Changing a nanobody against a bacterial PqqD family protein

The target is a bacterial protein of the PqqD family, and the sequence used here may be just one domain of it. The site is a stretch of beta strands and their adjoining loops, and the binder is a 114-residue nanobody. Every structure described here, and every gain, loss or tie, is a computational estimate rather than a measurement.

Target sequence: MNRLHQLAINDEGFVFDPTTGESFTTNPTGLTILQGLRAQKSPSQIVEDLCADFEVQPEDAERDINDFIDVLRTHKLI

Starting nanobody: QVQLVESGGGLVQAGGSLRLSCAASGSTLSDYNIGWYRQAPGKQRELVAAISKDGNTYYADSVKGRFTLSRDNAKNTVYLQMNSLKPEDTAVYYCNVYGSGPYWGQGTQVTVSS

The predicted pose of the binder on its target:
């Protein structure tokens, strides 16, 4: 399972991991994805949120979600 | 190894203010993300606020608008200004350069009376 619930996240896209002391920043779309994953939203719900809040097509939103998940895996958060 | 010393705690009335200091030796604090944590008796240690080496900040919802982090690189020190203190802020406060490192110092006690 994942450690996303342990992350400290501000409204500007700053993400701090209190377990490791590491941090990263993300843009507004990444913040939406991260908060959706933390809230246990389905991929399709996150796609809807991205399309509603940004001017993106579903295919681009799906790609952005998959790319962000890879970033989370690289940081060993999932 | 970085050695961190917390100071500035004390007894204060509700609504009062304290400024905590986190001074380091053995390393330059400006190169690190710094977290302030607190632990009340019988509770888990929780992150209260963090400042990145790039100056980004995080505050827990319970302290937003009341606590402010700052750095003084010339003094190799990070400060936590705590305003509008509440009894629920009573805890031992710690600073740490590694959120899960093996060392937690003695901390500094903050006691807020009603």
């Amino acid at each position: 399972m994942n450690r996303l619930h342990q992350l400290a996240i501000n409204d500007e896209g700053f993400v701090f991991d209190p377990t490791t002391g590491e941090s990263f920043t993300t843009n507004p779309t990444g913040l939406t994805i991260l908060q959706g994953l933390r809230a246990q939203k389905s991929p399709s719900q996150i796609v809807e949120d991205l399309c509603a809040d940004f001017e993106v097509q579903p295919e681009d939103a799906e790609r952005d979600i998959n790319d962000f998940i890879d970033v989370l895996r690289t940081h060993k958060l999932i | 190894q970085v050695q961190l010393v917390e100071s500035g705690g004390g007894l204060v009335q509700a609504g009062g203010s304290l400024r905590l200091s986190c001074a380091a030796s053995g390393s330059t604090l400006s190169d690190y993300n710094i977290g302030w944590y607190r632990q009340a008796p019988g509770k888990q240690r929780e992150l209260v606020a963090a400042i990145s080496k790039d100056g980004n900040t995080y505050y827990a919802d319970s302290v937003k608008g009341r606590f402010t982090l700052s750095r003084d690189n010339a003094k190799n020190t990070v400060y936590l200004q705590m305003n509008s203190l509440k009894p629920e802020d009573t805890a031992v406060y710690y600073c740490n350069v590694y959120g899960s490192g093996p060392y937690w110092g003695q901390g500094t006690q903050v006691t807020v009376s009603s």

Residues are numbered sequentially along each chain, without an antibody numbering scheme. At the start, the nanobody's Asn33 in the CDR1 loop, Leu47 in the framework and Ala50 in CDR2 gather around the target's Phe16. Its CDR2 residues Ser52, Asn56 and Tyr58 meet the target's Phe14. All changes are to the nanobody, and each variant is made from the best design so far, called the parent.

The first change is p.Ser100Gly, in CDR3, where the serine has no lasting contact with the target. The model says it leaves the interface about as strong as before. Glycine finds no lasting contact either, so the serine side chain seems dispensable. The parent stays.

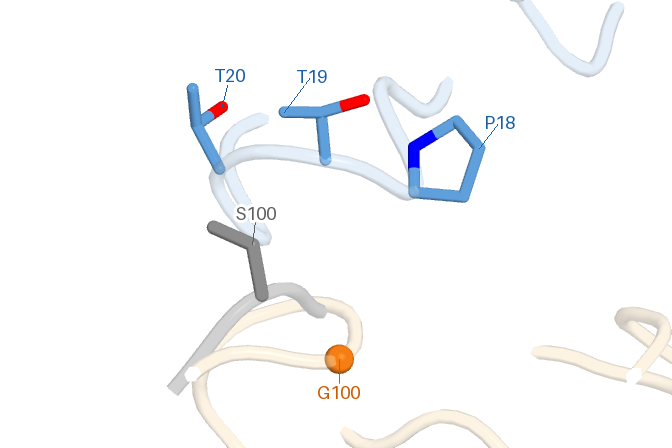
The p.Ser100Gly change, with the old side chain in gray, the new residue in orange and the target's Pro18, Thr19 and Thr20 in blue. Dashes in these pictures mark polar contacts in a single prediction; the text counts only contacts that most of the models share.

Next is p.Thr57Ile, in CDR2, where the threonine's backbone hydrogen-bonds to the target's Asn10. Variant and parent are predicted to bind about the same. Isoleucine keeps the bond, and the neighboring Tyr58 now also rests against Asn10. A contact made through the backbone probably explains the tolerance. The change is not carried forward.

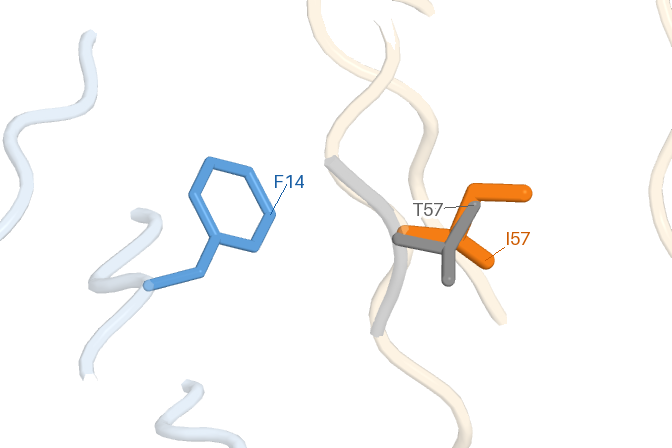
The p.Thr57Ile change beside the target's Phe14.

Another variant pairs p.Tyr58Arg with p.Tyr98Arg. Tyr58 lies against the target's Ala8, Ile9 and Phe14, while Tyr98, in CDR3, only grazes the target's Thr20. The predicted effect is a large impairment, and the parent stays. The model cannot place this variant reliably, so its contacts are unknown. Trading an aromatic ring for a charge on a nonpolar patch is a plausible cause, but the two changes cannot be separated here.

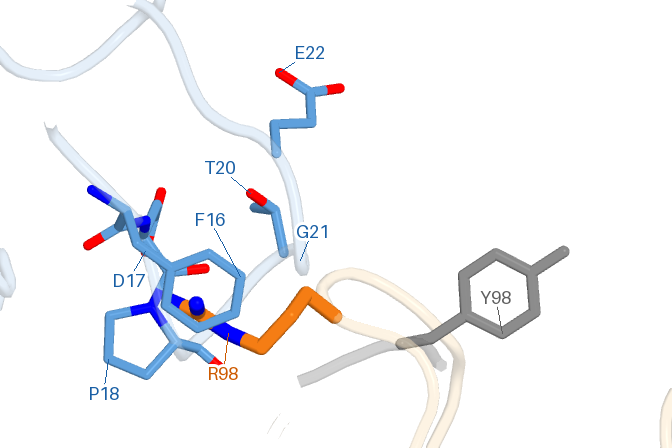
The p.Tyr98Arg change laid onto the parent's pose, with target residues including Phe16, Pro18, Thr20 and Gly21.

Then p.Ser52Ala comes with p.Tyr58Leu. Both old residues touch the target's Phe14, and the tyrosine also covers its Ala8 and Ile9. The model says the pair weakens the interface, so neither is kept. No dependable arrangement emerges. Leucine is hydrophobic but lacks tyrosine's broad, flat face, and alanine lacks serine's hydroxyl, so either loss could matter.

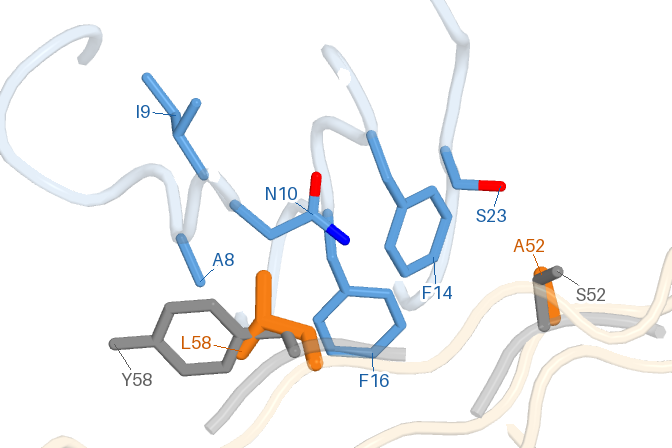
The p.Ser52Ala and p.Tyr58Leu changes near the target's Ala8, Ile9, Phe14 and Phe16.

The change p.Asn56Thr replaces a CDR2 asparagine that leans on the target's Phe14. Set against the parent, this variant is predicted to bind far more weakly, and it is dropped. Its position on the target is uncertain. Threonine branches close to the backbone and has no amide, which may spoil either the fit against the ring or the turn of the loop.

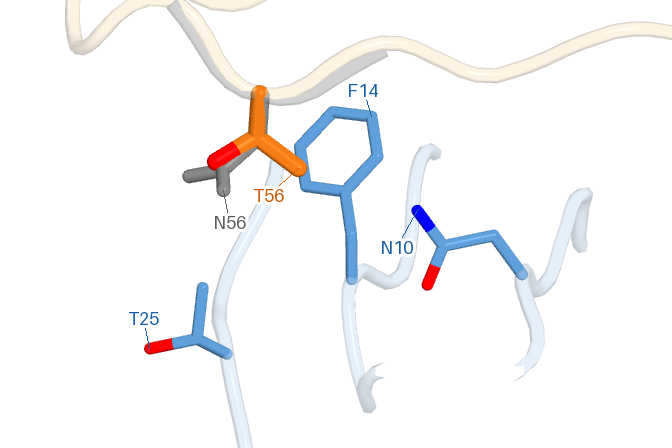
The p.Asn56Thr change laid onto the parent's pose, with the target's Asn10, Phe14 and Thr25.

The next variant combines p.Ser52His with p.Ser100Tyr. Ser52 sits against the target's Phe14, whereas Ser100 has no regular partner. The expected effect on binding is a large loss, and the parent stays. The model settles on no reliable complex. Both changes put a ring where a small side chain was, and crowding seems likelier at position 52, which already touches the target, though neither change is tested alone.

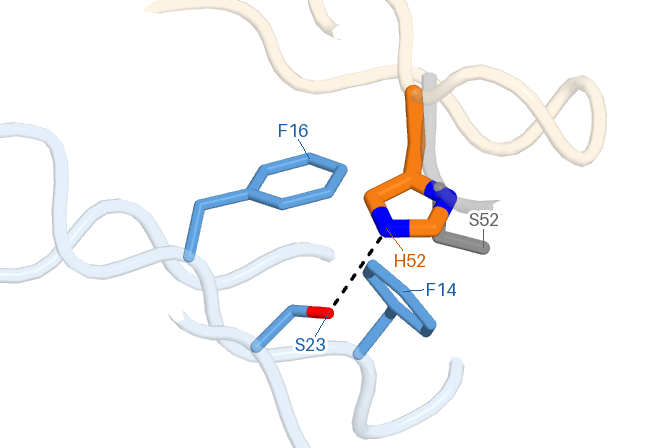
The p.Ser52His change near the target's Phe14, Phe16 and Ser23.

Now p.Thr57Ile returns alongside p.Tyr58Gln. Thr57 makes the backbone bond to the target's Asn10, and Tyr58 sits on the target's Ala8, Ile9 and Phe14. The model says the pair greatly weakens the interface, leaving the parent in place. There are no trustworthy new contacts to inspect. Since p.Thr57Ile alone is neutral, suspicion falls on glutamine, a flexible polar substitute for a ring on a greasy surface.

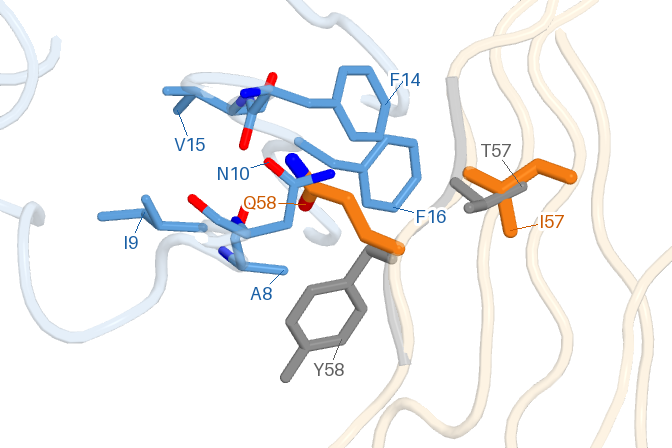
The p.Thr57Ile and p.Tyr58Gln changes laid onto the parent's pose, with the target's Ala8, Ile9, Asn10 and Phe14.

Also in CDR2, p.Ala50Ser is paired with p.Thr57Asn. The alanine touches the target's Phe16, and the threonine's backbone bonds to the target's Asn10. Compared with the parent, the variant is predicted to bind much more weakly, and neither change is kept. How it would sit is unclear. Asparagine could in principle make the same backbone bond, so a polar hydroxyl beside the Phe16 ring is the more obvious suspect, but this pair cannot settle the matter.

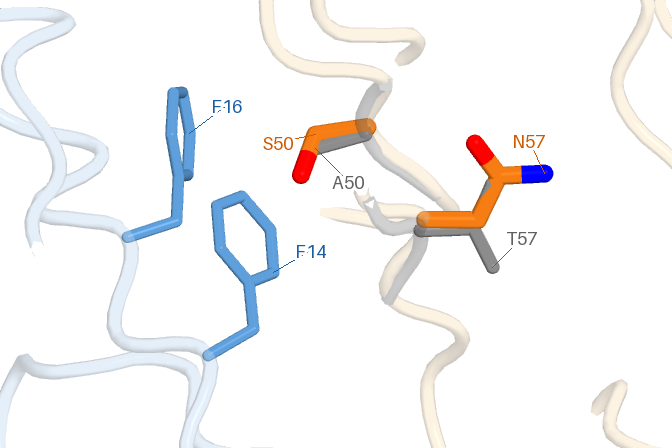
The p.Ala50Ser and p.Thr57Asn changes laid onto the parent's pose, with the target's Phe14 and Phe16.

With p.Tyr58Glu, the tyrosine over the target's Ala8, Ile9 and Phe14 changes on its own. The computed verdict is a large impairment, so the parent stays. The variant has no convincing placement. Glutamate gives up the ring and brings a charge that is costly to bury. Every variant that replaces this tyrosine, whether with arginine, leucine, glutamine or glutamate, fares worse, which suggests that the patch favors a broad aromatic surface.

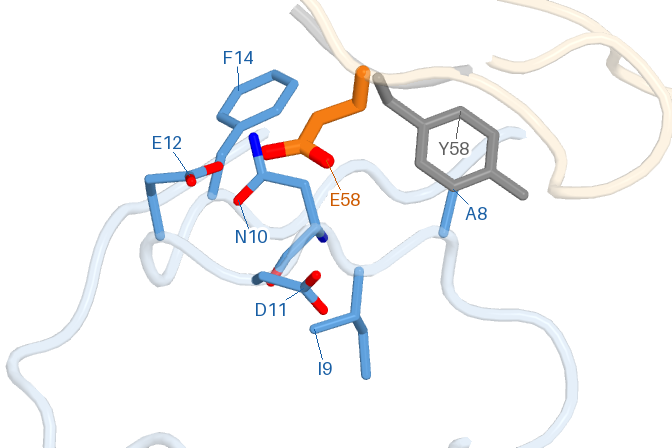
The p.Tyr58Glu change laid onto the parent's pose, with target residues including Ala8, Ile9, Asp11, Glu12 and Phe14.

Next, p.Asn56Gly replaces the asparagine that rests on the target's Phe14. The model says this weakens the interface, and the change is dropped. The new contacts cannot be read with confidence, but glycine has no side chain to offer the ring. With both threonine and glycine falling short, asparagine's particular shape and amide group seem to matter here.

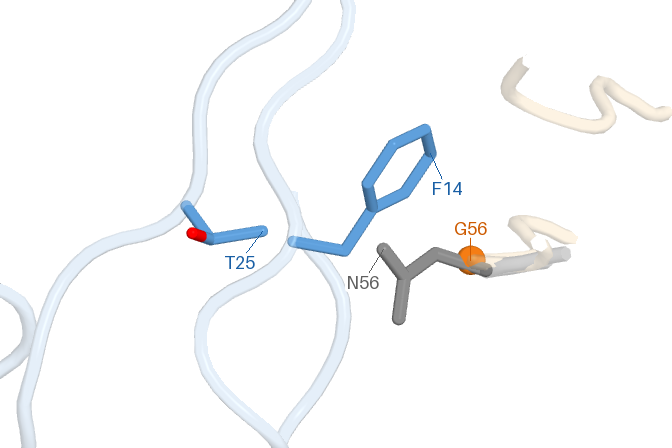
The p.Asn56Gly change near the target's Phe14 and Thr25.

Back in CDR3, p.Ser100Asp replaces the serine that makes no lasting contact with the target. This variant is predicted to bind more tightly than the parent, and it becomes the new parent. The aspartate has no steady partner either, so the contacts do not explain the gain. An effect on the loop's shape or on longer-range electrostatics is possible.

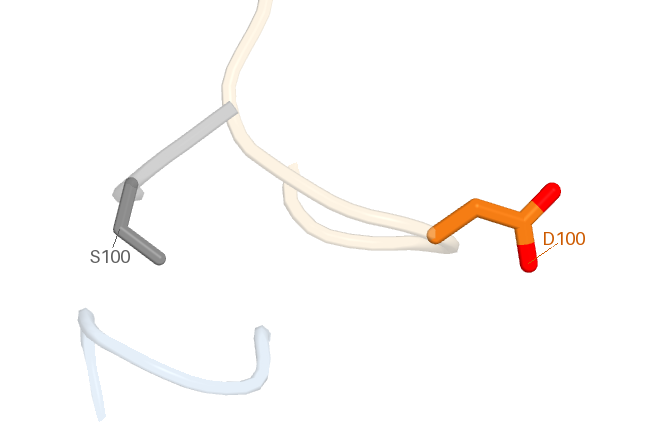
The p.Ser100Asp change, with the old nanobody laid onto the new pose and no target residue near enough to be drawn.

On that background comes p.Asn33Gly, in CDR1. The asparagine lies against the target's Phe16 and hydrogen-bonds to the backbone of the target's Gly21. The predicted effect is a large impairment, and Asn33 stays. The model cannot position the variant with any certainty. Removing the side chain probably costs both the packing and the hydrogen bond, and may loosen the backbone as well.

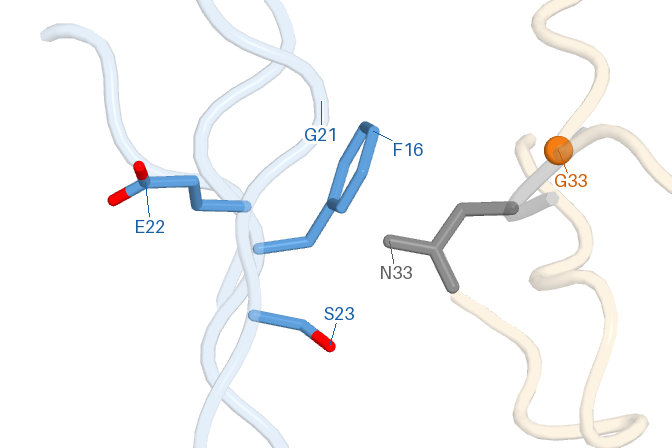
The p.Asn33Gly change near the target's Phe16, Gly21, Glu22 and Ser23.

Two CDR3 neighbors then change together, p.Tyr98Arg and p.Gly99Asp. In the current parent, Tyr98 rests on the target's Phe16 and Gly21, while Gly99 just brushes the target's Thr20. The model says the pair strengthens the interface, and both are carried forward along with Asp100. Arg98 lies against Thr20, and the backbone of Asp99 hydrogen-bonds to the backbone of the target's Pro18. Elsewhere, the nanobody's Tyr37 now meets Pro18, and its Asp100 meets the target's Thr19. CDR3 appears to settle more closely along this target loop, though this variant cannot divide the credit. The result also hints that the earlier loss with p.Tyr98Arg came from its companion, p.Tyr58Arg.

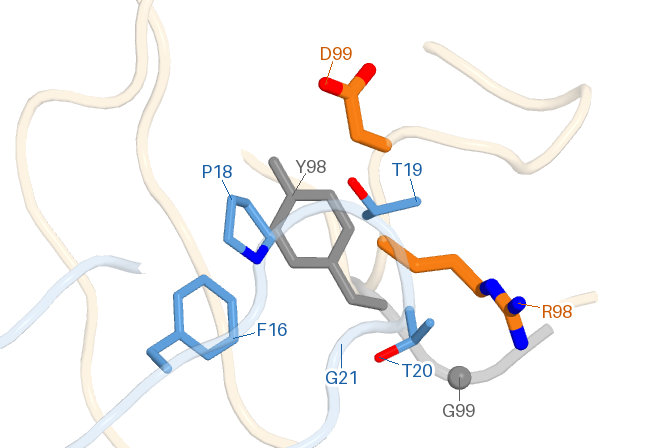
The p.Tyr98Arg and p.Gly99Asp changes beside the target's Phe16, Pro18, Thr19, Thr20 and Gly21.

Now p.Ala50Ser is made alone, at the alanine that touches the target's Phe16. Against the parent, the variant is expected to bind far more weakly, and it is dropped. No reliable complex is available to examine. Serine adds only a hydroxyl, so the size of the loss suggests a snug, nonpolar spot where that group lacks either room or a hydrogen-bond partner. This change could account for the earlier loss when it was paired with p.Thr57Asn.

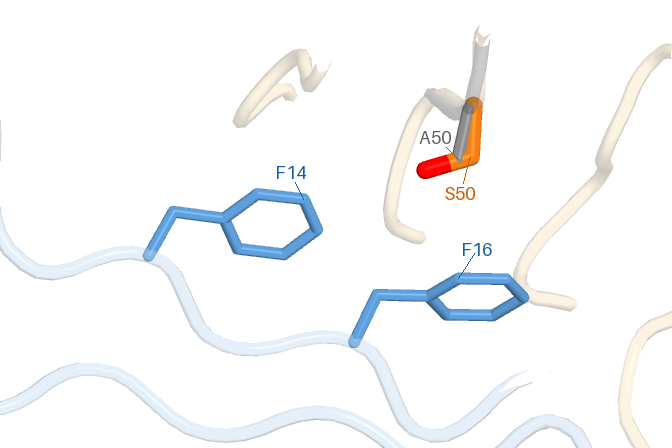
The p.Ala50Ser change laid onto the parent's pose, with the target's Phe14 and Phe16.

The change p.Arg98Tyr restores the original tyrosine in place of the arginine lying on the target's Thr20. The computed effect is a large impairment, so arginine stays. Tyrosine still touches the target's Thr19 and Thr20, but its neighbors lose their hold. Asp99 gives up its backbone bond to the target's Pro18, and Asp100 loses both its packing and a backbone bond with Thr19. Position 98 therefore matters in this background, probably through how it lets the rest of the loop lie.

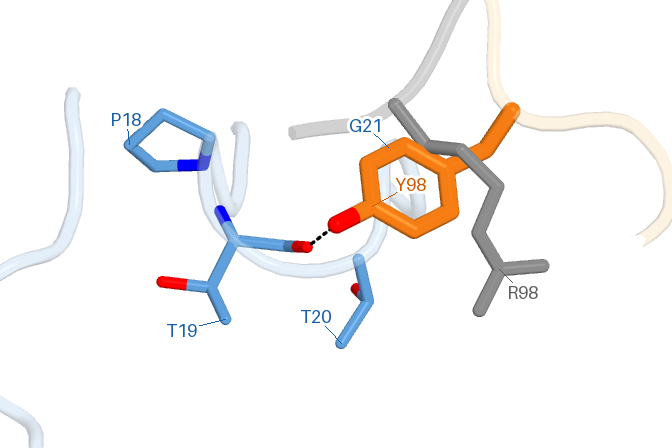
The p.Arg98Tyr change, with the old nanobody laid onto the new pose, near the target's Pro18, Thr19, Thr20 and Gly21.

At the same position, p.Arg98Lys exchanges the arginine on the target's Thr20 for lysine. The model says the interface is about as strong as before, and the parent is retained. Lysine rests on Thr20 too. A long, flexible, positively charged side chain seems to suit this spot, with no evident need for arginine's guanidinium group. Neither residue shows a salt bridge to the target, so shape may count as much as charge.

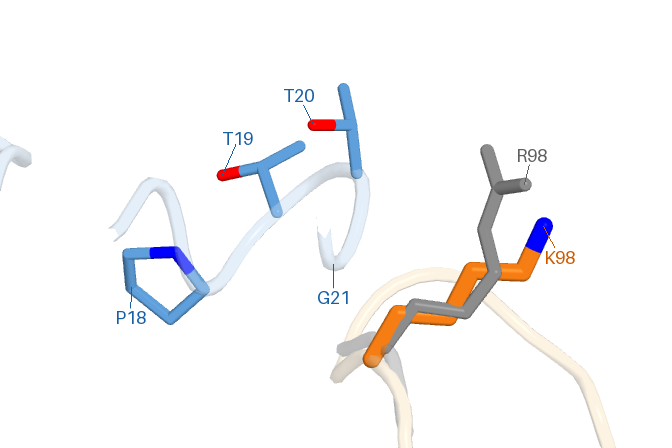
The p.Arg98Lys change near the target's Pro18, Thr19, Thr20 and Gly21.

Next door, p.Asp99Asn replaces the aspartate whose backbone bonds to the target's Pro18. Variant and parent are predicted to bind about equally, so the aspartate stays. Asparagine keeps that bond, adds another to the backbone of the target's Thr19 and rests against Pro18. The negative charge appears unnecessary, as fits a contact made through the backbone, and the extra contacts bring no clear benefit.

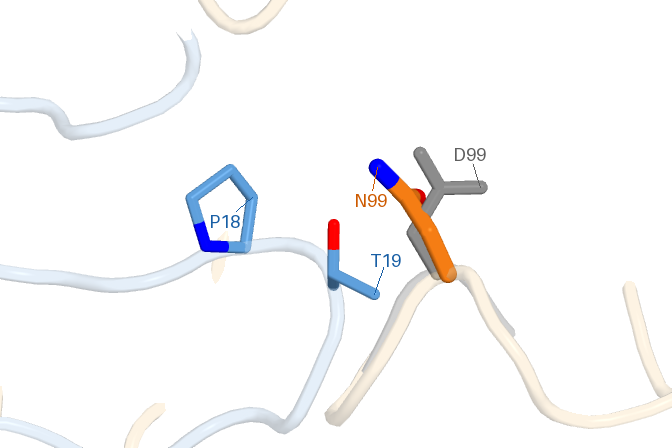
The p.Asp99Asn change beside the target's Pro18 and Thr19.

The best design overall carries p.Tyr98Arg, p.Gly99Asp and p.Ser100Asp, and it is predicted to bind far better than the starting nanobody.

Final nanobody: QVQLVESGGGLVQAGGSLRLSCAASGSTLSDYNIGWYRQAPGKQRELVAAISKDGNTYYADSVKGRFTLSRDNAKNTVYLQMNSLKPEDTAVYYCNVRDDGPYWGQGTQVTVSS

The model is confident about this interface. The starting contacts around the target's two phenylalanines remain, and CDR3 now runs along the target's loop from Pro18 to Thr20. The nanobody's framework residue Lys64 also forms a salt bridge with the target's Asp11.

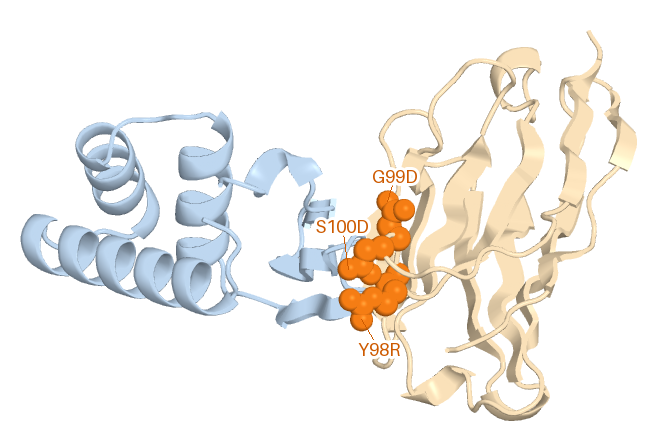
The whole final complex, with the target in pale blue, the nanobody in pale orange and the side chains that differ from the start as orange spheres.

For this target, the predictions favor a binder that fits closely around the target's Phe14 and Phe16. On the nanobody, that means the aromatic Tyr58 over the nonpolar patch, the small, nonpolar Ala50 against Phe16, Asn33 for both packing and hydrogen bonds, and Asn56 beside Phe14. Position 52 is probably best left as a small serine, although it is never changed alone. The framework's Tyr37, Leu47 and Lys64 also make contacts, but no variant tests them.

Along the target's loop, the predictions favor arginine or lysine at nanobody position 98, aspartate or asparagine at 99 and aspartate at 100, where the hydrogen bonds run from backbone to backbone. Position 57, another backbone contact, accepts threonine or isoleucine. The changes they argue against are removing the ring at 58, adding a hydroxyl at 50, trimming 33 or 56 to glycine, putting threonine at 56, and returning tyrosine to 98 once the two aspartates are in place.